Client: The target is antibiotic biosynthesis monooxygenase from Actinomycetes: MSVGQDATTAGPVVESVELHVAAGAEAAFEAAVAEAEPLFRDGGATSFALSRQVEDPARYRLLIGWRTLEDHTVAFRESDSFLAWRALVTPHLAQLPAATHWSAV
The starting nanobody, numbered sequentially like the target, is: EVQLVESGGGVVQPGGSLRLSCAASGFTFDDYEDAWYRQAAGIERELIASIDSNGNPLYVDSVKGRFTISRDNSENTMYLQMNSLRAEDTGLYYCARYDGYYGLKQYWGQGTLVTVSS

Folding the sequences together gives this model.
């Protein structure tokens, strides 16, 4: 059992992505996000969790852990994995997503 | 003041072509993604095509091979070349710009109407 690996997976920076999915594309979107998780993990993500909004099921929030802001905004964004992620999910979206970054206090 | 202004919409017969333009002004950042969305009457806006900050295009399946997105950074203008138009391409076409890769702020134009009448 790799308990120590779980204890080291959360990064100090959390990316929060708000996603608005086109009507009828929810199942395909969820499958595409699941397919994309390895792209983020290989790119340095320390955690990866998709949630669907209860009040509006067309809305989703993706929380991604990073060791540093630049691991996301520079290293991942300039990688082939970013292009693959964009191709997987953007066609299912009703609008371009919004992302913010958070750190623990 | 940041602004996106679409032009080039109009009425065209099936099989025809149109070229849409999206002129951007007032933007001071240098890392953005641009997109075209289409809205048919009574339905939500849908992505048609996008072009990232490095110039890589992406198309939805329904327009692949018929539509081409491009950007001329020296003119601060994005284009959508639409060929082999079909009745189902009728709608209001919006350009949009995102600050950085899926940044905090999203900008929209007013839309330009495309009508493909048979």
């Amino acid at each position: 059992m790799s308990v120590g690996q779980d204890a080291t997976t959360a990064g100090p920076v959390v990316e929060s992505v708000e996603l608005h999915v086109a009507a009828g594309a929810e199942a395909a979107f969820e499958a595409a996000v699941a397919e994309a998780e390895p792209l983020f993990r290989d790119g340095g993500a320390t955690s990866f969790a998709l949630s669907r909004q209860v009040e509006d099921p067309a809305r989703y929030r993706l929380l991604i852990g990073w060791r540093t802001l630049e691991d996301h905004t520079v290293a991942f964004r300039e990688s082939d994995s970013f292009l693959a992620w964009r191709a997987l999910v953007t066609p299912h979206l009703a609008q371009l997503p919004a992302a913010t970054h958070w750190s623990a206090v | 003041e940041v602004q996106l202004v679409e032009s080039g919409g109009g009425v065209v017969q099936p099989g025809g072509s149109l070229r849409l333009s999206c002129a951007a002004s007032g933007f001071t950042f240098d890392d953005y993604e641009d997109a075209w969305y289409r809205q048919a009457a009574g339905i939500e806006r849908e992505l048609i095509a996008s072009i990232d900050s490095n110039g890589n295009p992406l198309y939805v399946d329904s327009v692949k091979g018929r539509f081409t997105i491009s950007r001329d950074n020296s003119e601060n203008t994005m284009y959508l070349q639409m060929n082999s138009l079909r009745a189902e391409d009728t709608g209001l076409y919006y350009c949009a710009r995102y600050d950085g890769y899926y940044g905090l702020k999203q900008y929209w134009g007013q839309g330009t109407l495309v009508t493909v009448s048979s």

Consultant: Every structure and change in binding here is a computational prediction, with nothing measured.

Client: The first step is D31->E/Y102->A. Binder D31, in CDR1, grazes target R77, and Y102, in CDR3, rests on target P97. Does this sacrifice binding strength?

Consultant: No, predicted strength is about the same, and the start remains the running best. Neither new residue holds a steady contact, and binder Y101 leaves target F82. New contacts elsewhere, including binder A35 and Q106 against target L96, may compensate.

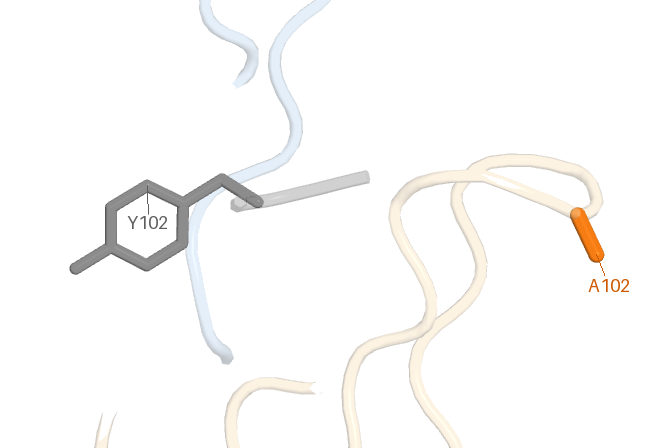
Y102->A, with the old binder laid onto the new pose, the old side chain gray and the new orange; target residues, otherwise blue, are too distant to draw. These views use one predicted model apiece and draw its polar contacts as dashes; a bond that most other predictions lack is treated as absent in the text.

Client: Binder E33 forms a salt bridge with target R86, while L58, in CDR2, covers target R86, A87, T90 and P91. Is E33->F/L58->N expected to keep, gain or lose binding?

Consultant: It is likely to lose binding. No reliable pose emerges. Removing both a charge pair and a hydrophobic contact is a plausible cause, though their shares cannot be separated.

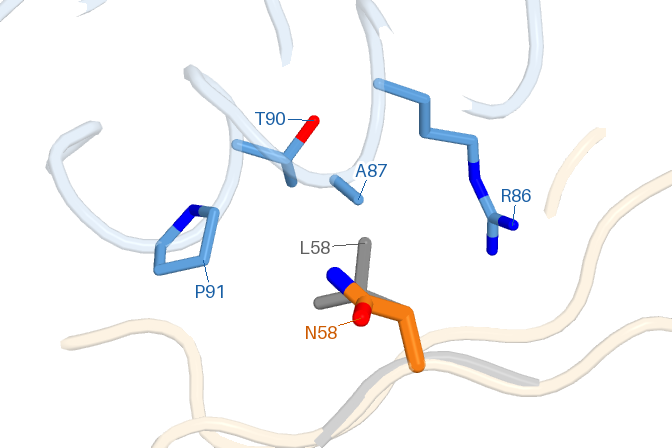
L58->N, laid onto the earlier pose, beside target R86, A87, T90 and P91.

Client: I'm deciding whether to order S50->G/L58->Y. It changes the same leucine, along with binder S50, which hydrogen-bonds to target R86. Does it bind better or worse than the running best?

Consultant: Worse; predicted binding drops. The binder's placement is uncertain, but glycine has no hydroxyl to offer, and tyrosine may be too bulky where leucine meets the target helix.

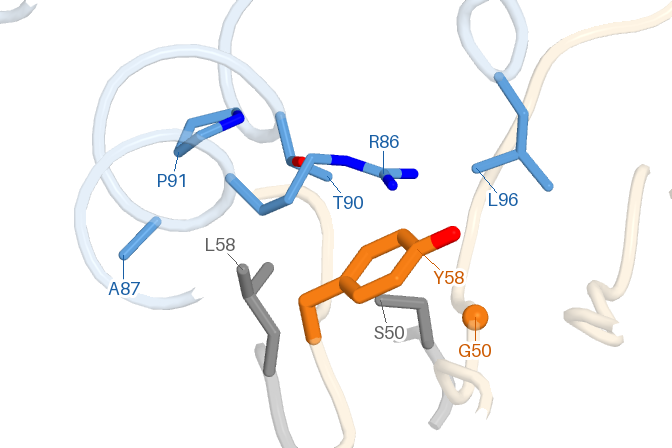
S50->G/L58->Y with target R86, A87, T90, P91 and L96.

Client: Binder Y101 lies against target R77 and F82 and hydrogen-bonds to W85. Binder Q106 only brushes target Q95 and L96. Can Y101->G/Q106->E out-bind the running best?

Consultant: No, it is predicted to fall short. There is no dependable pose to inspect. I suspect the missing ring, since glycine cannot fill its space and also makes a loop more flexible.

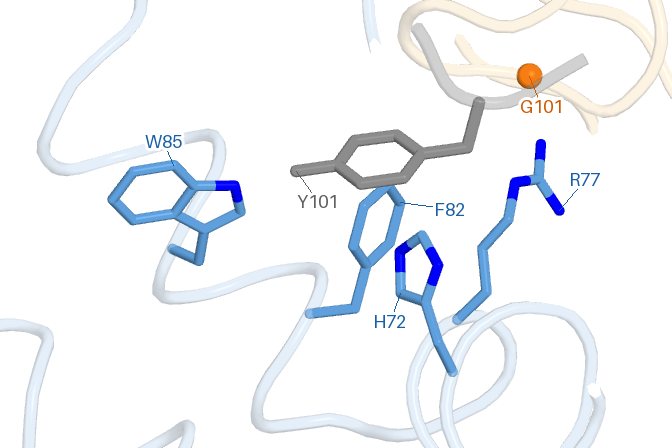
Y101->G with target H72, R77, F82 and W85.

Client: Binder P57 skims target R86, and binder Y98 sits against target L96. Does P57->R/Y98->W make the binder stick better?

Consultant: No, it makes modelled binding worse. The geometry is unresolved. Tryptophan might crowd target L96, or arginine might alter the CDR2 backbone and bring positive charge too near target R86.

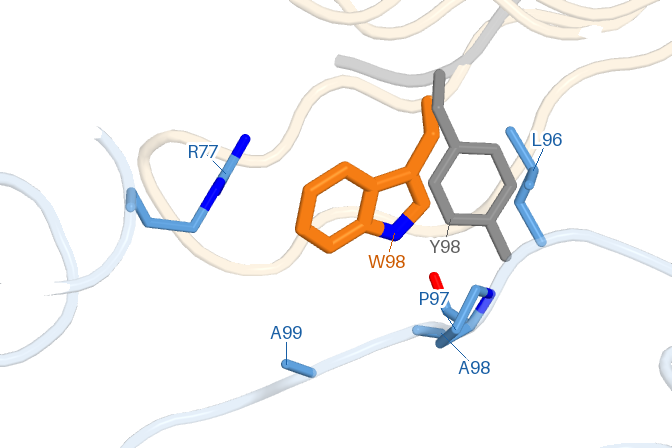
Y98->W with target R77, L96, P97, A98 and A99.

Client: Binder S50 has its hydrogen bond to target R86, and binder L104 leans on target T100. With S50->I/L104->K, would you call the result stronger or weaker?

Consultant: Much stronger in the prediction, so both edits enter the running best. I50 presses against target L96, while K104 has no steady partner. Binder D61 gains packing and a backbone hydrogen bond with target P91, and binder Y102 reaches target V17. The gain comes even though binder D52 loses its salt bridge, and N56 its hydrogen bond, to target R86. Burying isoleucine against leucine probably outweighs those polar contacts, for which water competes, although this step does not isolate either edit.

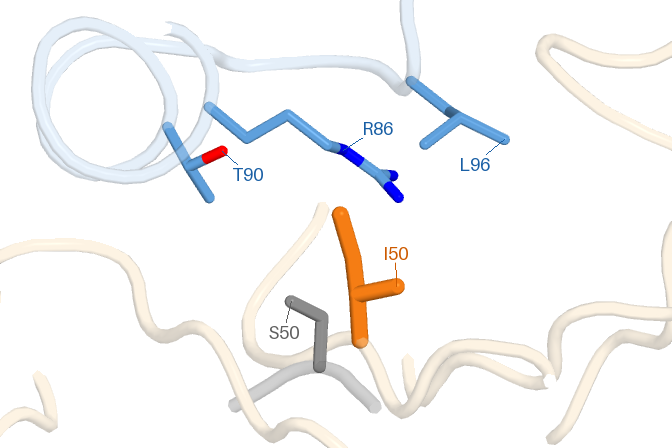
S50->I with target R86, T90 and L96.

Client: Binder L58 now contacts target R86, A87 and T90. Binder Y102 spans target V17, P97, A98 and A99 and hydrogen-bonds to W85. Does L58->R/Y102->K sacrifice binding strength?

Consultant: Yes, a great deal of predicted strength is sacrificed. The binder takes a different pose, with R58 hydrogen-bonding to the target backbone at T90, P91 and L93, and K102 finding no lasting contact. The new bonds apparently cannot replace the original packing.

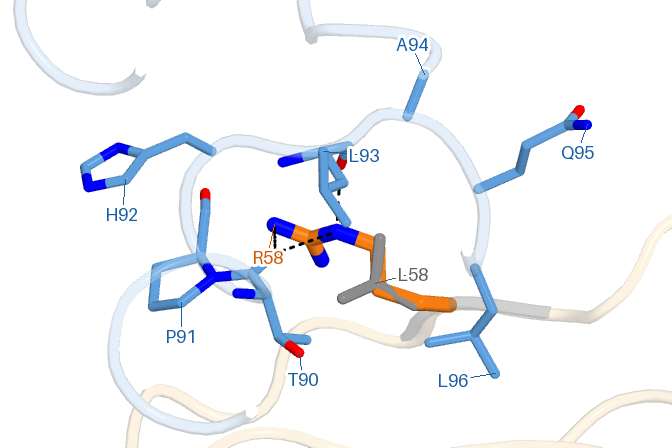
L58->R, with the old binder laid onto the new pose, beside target residues T90 through L96.

Client: Binder E33 pairs with target R86, and binder Y101 nestles against target H72, R77 and F82. Should I expect E33->D/Y101->E to keep, gain or lose binding?

Consultant: Expect a large loss. No trustworthy pose is found. Aspartate may be too short to keep the salt bridge, and glutamate probably cannot replace an aromatic surface, even near the positive target R77.

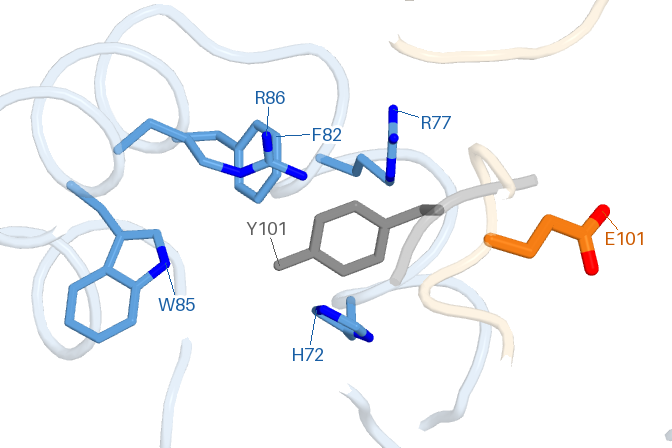
Y101->E with target H72, R77, F82, W85 and R86.

Client: E33->Y/Y101->D replaces that same salt-bridging glutamate and packed tyrosine. If I order it, will it bind better or worse than the running best?

Consultant: Far worse; computed binding drops sharply. The complex has no well-defined arrangement. The binder still offers an acid and a ring, but with their places exchanged, which suggests that each suits its own patch of the target.

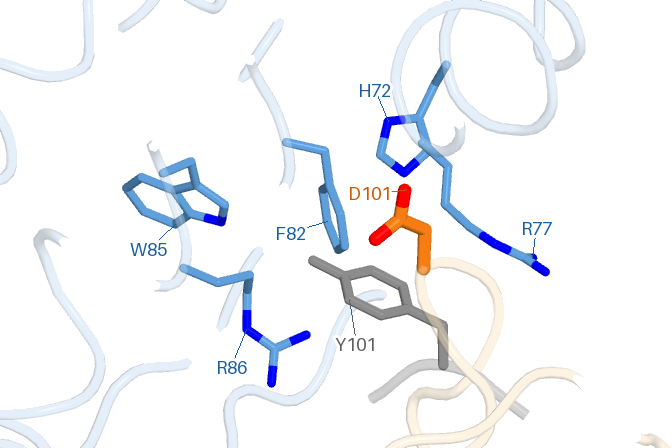
Y101->D with target H72, R77, F82, W85 and R86.

Client: Binder D52 now only grazes target L83 and R86, whereas Y102 lies across target V17 and P97 to A99. Can D52->F/Y102->A out-bind the running best?

Consultant: No, it falls far short in the prediction, with no convincing pose. Y102->A is tolerated alongside D31->E in the starting design, but here the tyrosine has more contacts to lose. That may explain the difference, as may the bulky F52.

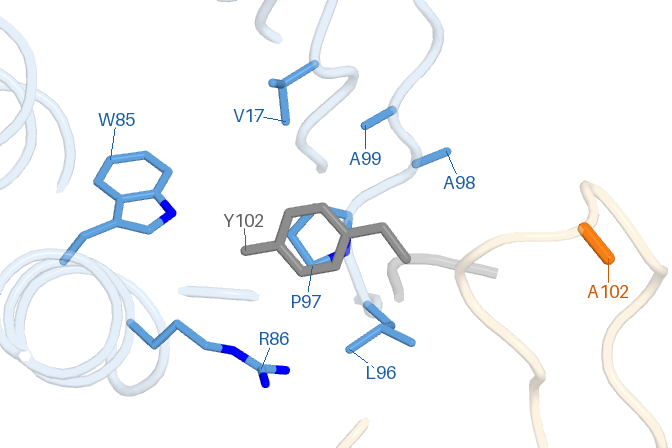
Y102->A, laid onto the earlier pose, beside target V17, W85, R86 and L96 through A99.

Client: Binder E33 bridges to target R86, and binder I50 meets target L96. Does E33->D/I50->S help the binder stick?

Consultant: No, predicted binding is much worse. D33 pairs with target R77 instead, while binder S50 and D52 recover their bonds to target R86. Binder D61 loses its backbone bond to target P91, and Y102 comes away from target V17 and A98. This largely undoes the earlier contact changes, supporting the idea that hydrophobic packing at position 50 is worth more than those polar bonds, though D33 may share the blame.

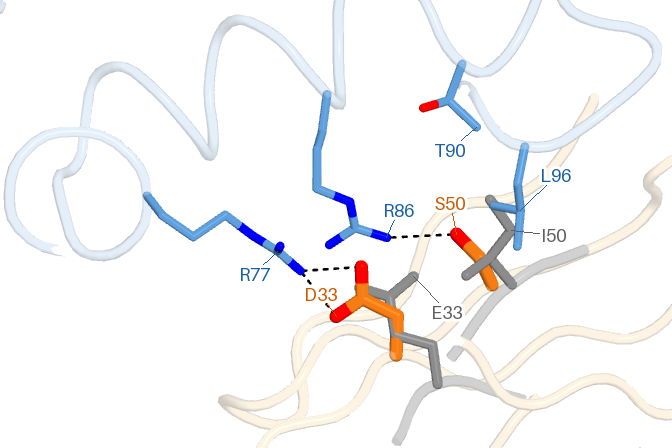
E33->D/I50->S with target R77, R86, T90 and L96.

Client: Suppose I50->S/L58->F is made, changing the binder residues against target L96 and against target R86, A87 and T90. Is that stronger or weaker?

Consultant: Much weaker, as modelled. The docking is uncertain, but serine presumably gives up the hydrophobic contact again, and a rigid phenyl ring may fit the helix less well than leucine does.

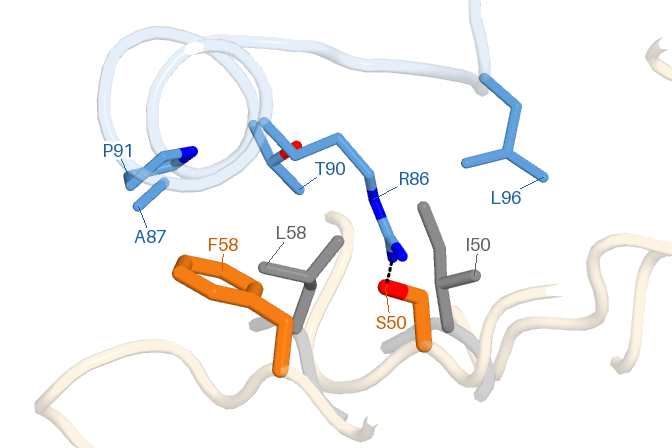
I50->S/L58->F with target R86, A87, T90, P91 and L96.

Client: Binder Y59 makes only glancing contact with target T90 and P91, while E33 holds target R86. Does E33->Y/Y59->H cost binding strength?

Consultant: Yes, the predicted cost is large. Without a credible pose I can only infer the cause, but tyrosine cannot supply the negative charge that complements target R86.

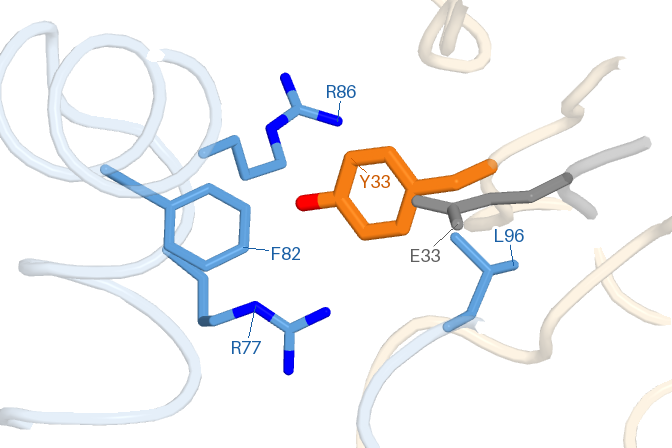
E33->Y with target R77, F82, R86 and L96.

Client: Binder D52 sits at the edge of target L83 and R86, and Y102 bonds to target W85 while covering V17 and P97 to A99. Would D52->L/Y102->L keep, gain or lose binding?

Consultant: It is likely to lose a great deal. No clear binding mode emerges. Leucine has neither tyrosine's flat face nor its hydroxyl, so hydrophobicity alone may be insufficient at 102. Losing the acid near target R86 could also matter.

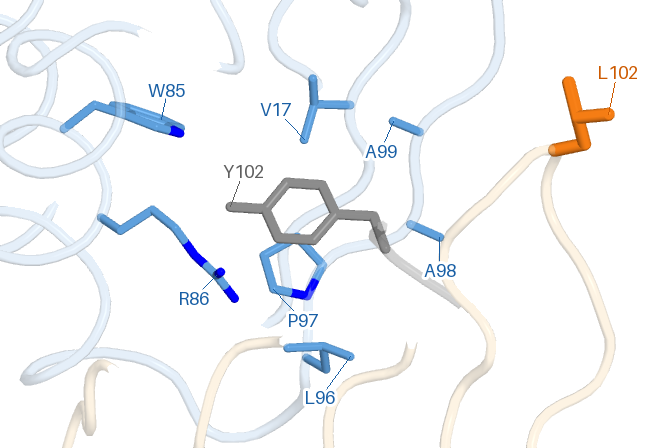
Y102->L, laid onto the earlier pose, beside target V17, W85, R86 and L96 through A99.

Client: I'm considering D52->E/Y59->E. Both binder residues touch lightly, D52 at target L83 and R86, and Y59 at target T90 and P91. Is it better or worse than the running best?

Consultant: Worse; expected binding drops. Yet E52 forms a salt bridge with target R86, E59 still brushes target P91, and binder I50 gains target T90. These contacts do not explain the loss.

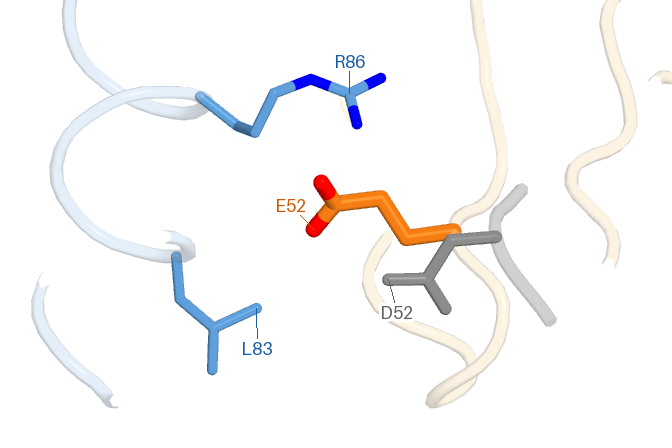
D52->E with target L83 and R86.

Client: Binder I50 rests on target L96, and L58 on target R86, A87 and T90. Can I50->L/L58->K out-bind the running best?

Consultant: No, it is computed to fall far short, and its position on the target is unresolved. Lysine may be repelled by target R86, and leucine's different branching may spoil the fit at 50.

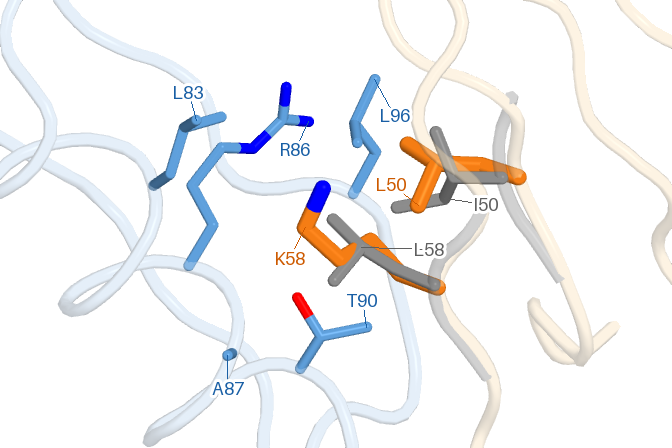
I50->L/L58->K, laid onto the earlier pose, beside target L83, R86, A87, T90 and L96.

Client: Binder N54 has no steady target contact, and Y59 just skims target T90 and P91. In your view, does N54->K/Y59->T make the binder stick better?

Consultant: Yes, it improves predicted binding, and both edits join the running best. K54 has no steady partner either, and T59 only grazes target P91. Elsewhere, binder I50 gains target T90 and binder Y101 gains target R86. The edits may help these residues settle, but their own contacts do not explain the gain.

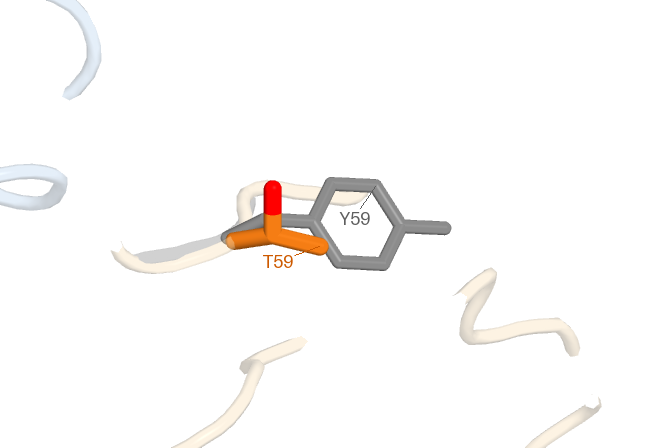
Y59->T, with no target residue close enough to draw.

Client: Binder Y101 now lies against target R77, F82 and R86. Y102 covers target P97 to A99, hydrogen-bonding to W85 and, backbone to backbone, to A99. Would you call Y101->F/Y102->L stronger or weaker?

Consultant: Far weaker, by prediction. F101 moves to target T73, L102 keeps only its packing with target A99, and binder K104 loses a contact with target T100 that it has in the running best. CDR3 seems to need one or both tyrosines to stay seated.

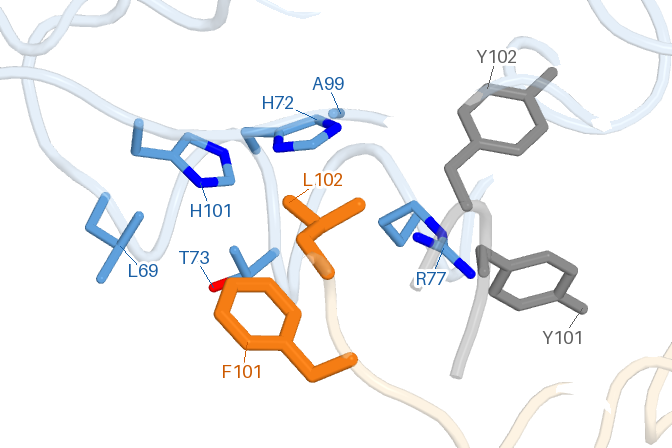
Y101->F/Y102->L, with the old binder laid onto the new pose, beside target L69, H72, T73, R77, A99 and H101.

Client: Y101->E/Y102->A replaces the same binder rings, one against target R77, F82 and R86, the other at target W85 and P97 to A99. Does it sacrifice binding strength?

Consultant: Yes, modelled strength falls steeply. Neither replacement keeps a steady target contact, probably because a flexible acid and a methyl group cannot fill the space of the rings.

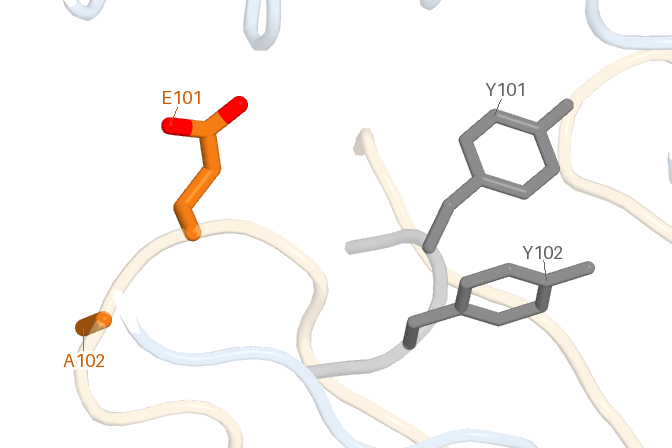
Y101->E/Y102->A, with the old binder laid onto the new pose and no target residue close enough to draw.

Client: Which design ranks best overall?

Consultant: The one carrying S50->I/N54->K/Y59->T/L104->K, which has a confidently modelled interface and is predicted to bind far better than the start: EVQLVESGGGVVQPGGSLRLSCAASGFTFDDYEDAWYRQAAGIERELIAIIDSKGNPLTVDSVKGRFTISRDNSENTMYLQMNSLRAEDTGLYYCARYDGYYGKKQYWGQGTLVTVSS

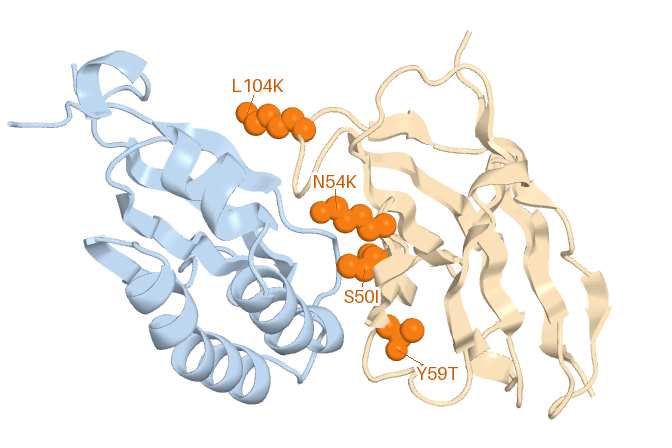
The whole final complex, with the target pale blue, the binder pale orange and the side chains that differ from the start as orange spheres.

Client: What does this target want from a binder?

Consultant: The predictions favor a hydrophobic centre, with binder I50 against target T90 and L96, Y98 also against target L96, and L58 along the target helix at R86, A87 and T90. The framework adds hydrogen bonds to the target backbone, from binder Y37, L47 and D61 to target L96, A94 and P91 respectively.

Around that centre, they favor glutamate at binder 33 to pair with target R86, and tyrosines at 101 and 102. The first ring meets target R77, F82 and R86, while the second covers target P97 to A99 and bonds to W85. Binder K54, T59 and K104 arrive in paired edits, so their individual value is unknown.

The predictions argue against returning to serine at 50, putting aromatic, polar or charged residues at 58, shortening or removing the acid at 33, and stripping well-seated rings from CDR3, though each of these is also inferred from paired edits. Extra salt bridges and hydrogen bonds do not reliably raise predicted binding here, so the favored course is to preserve the packing first.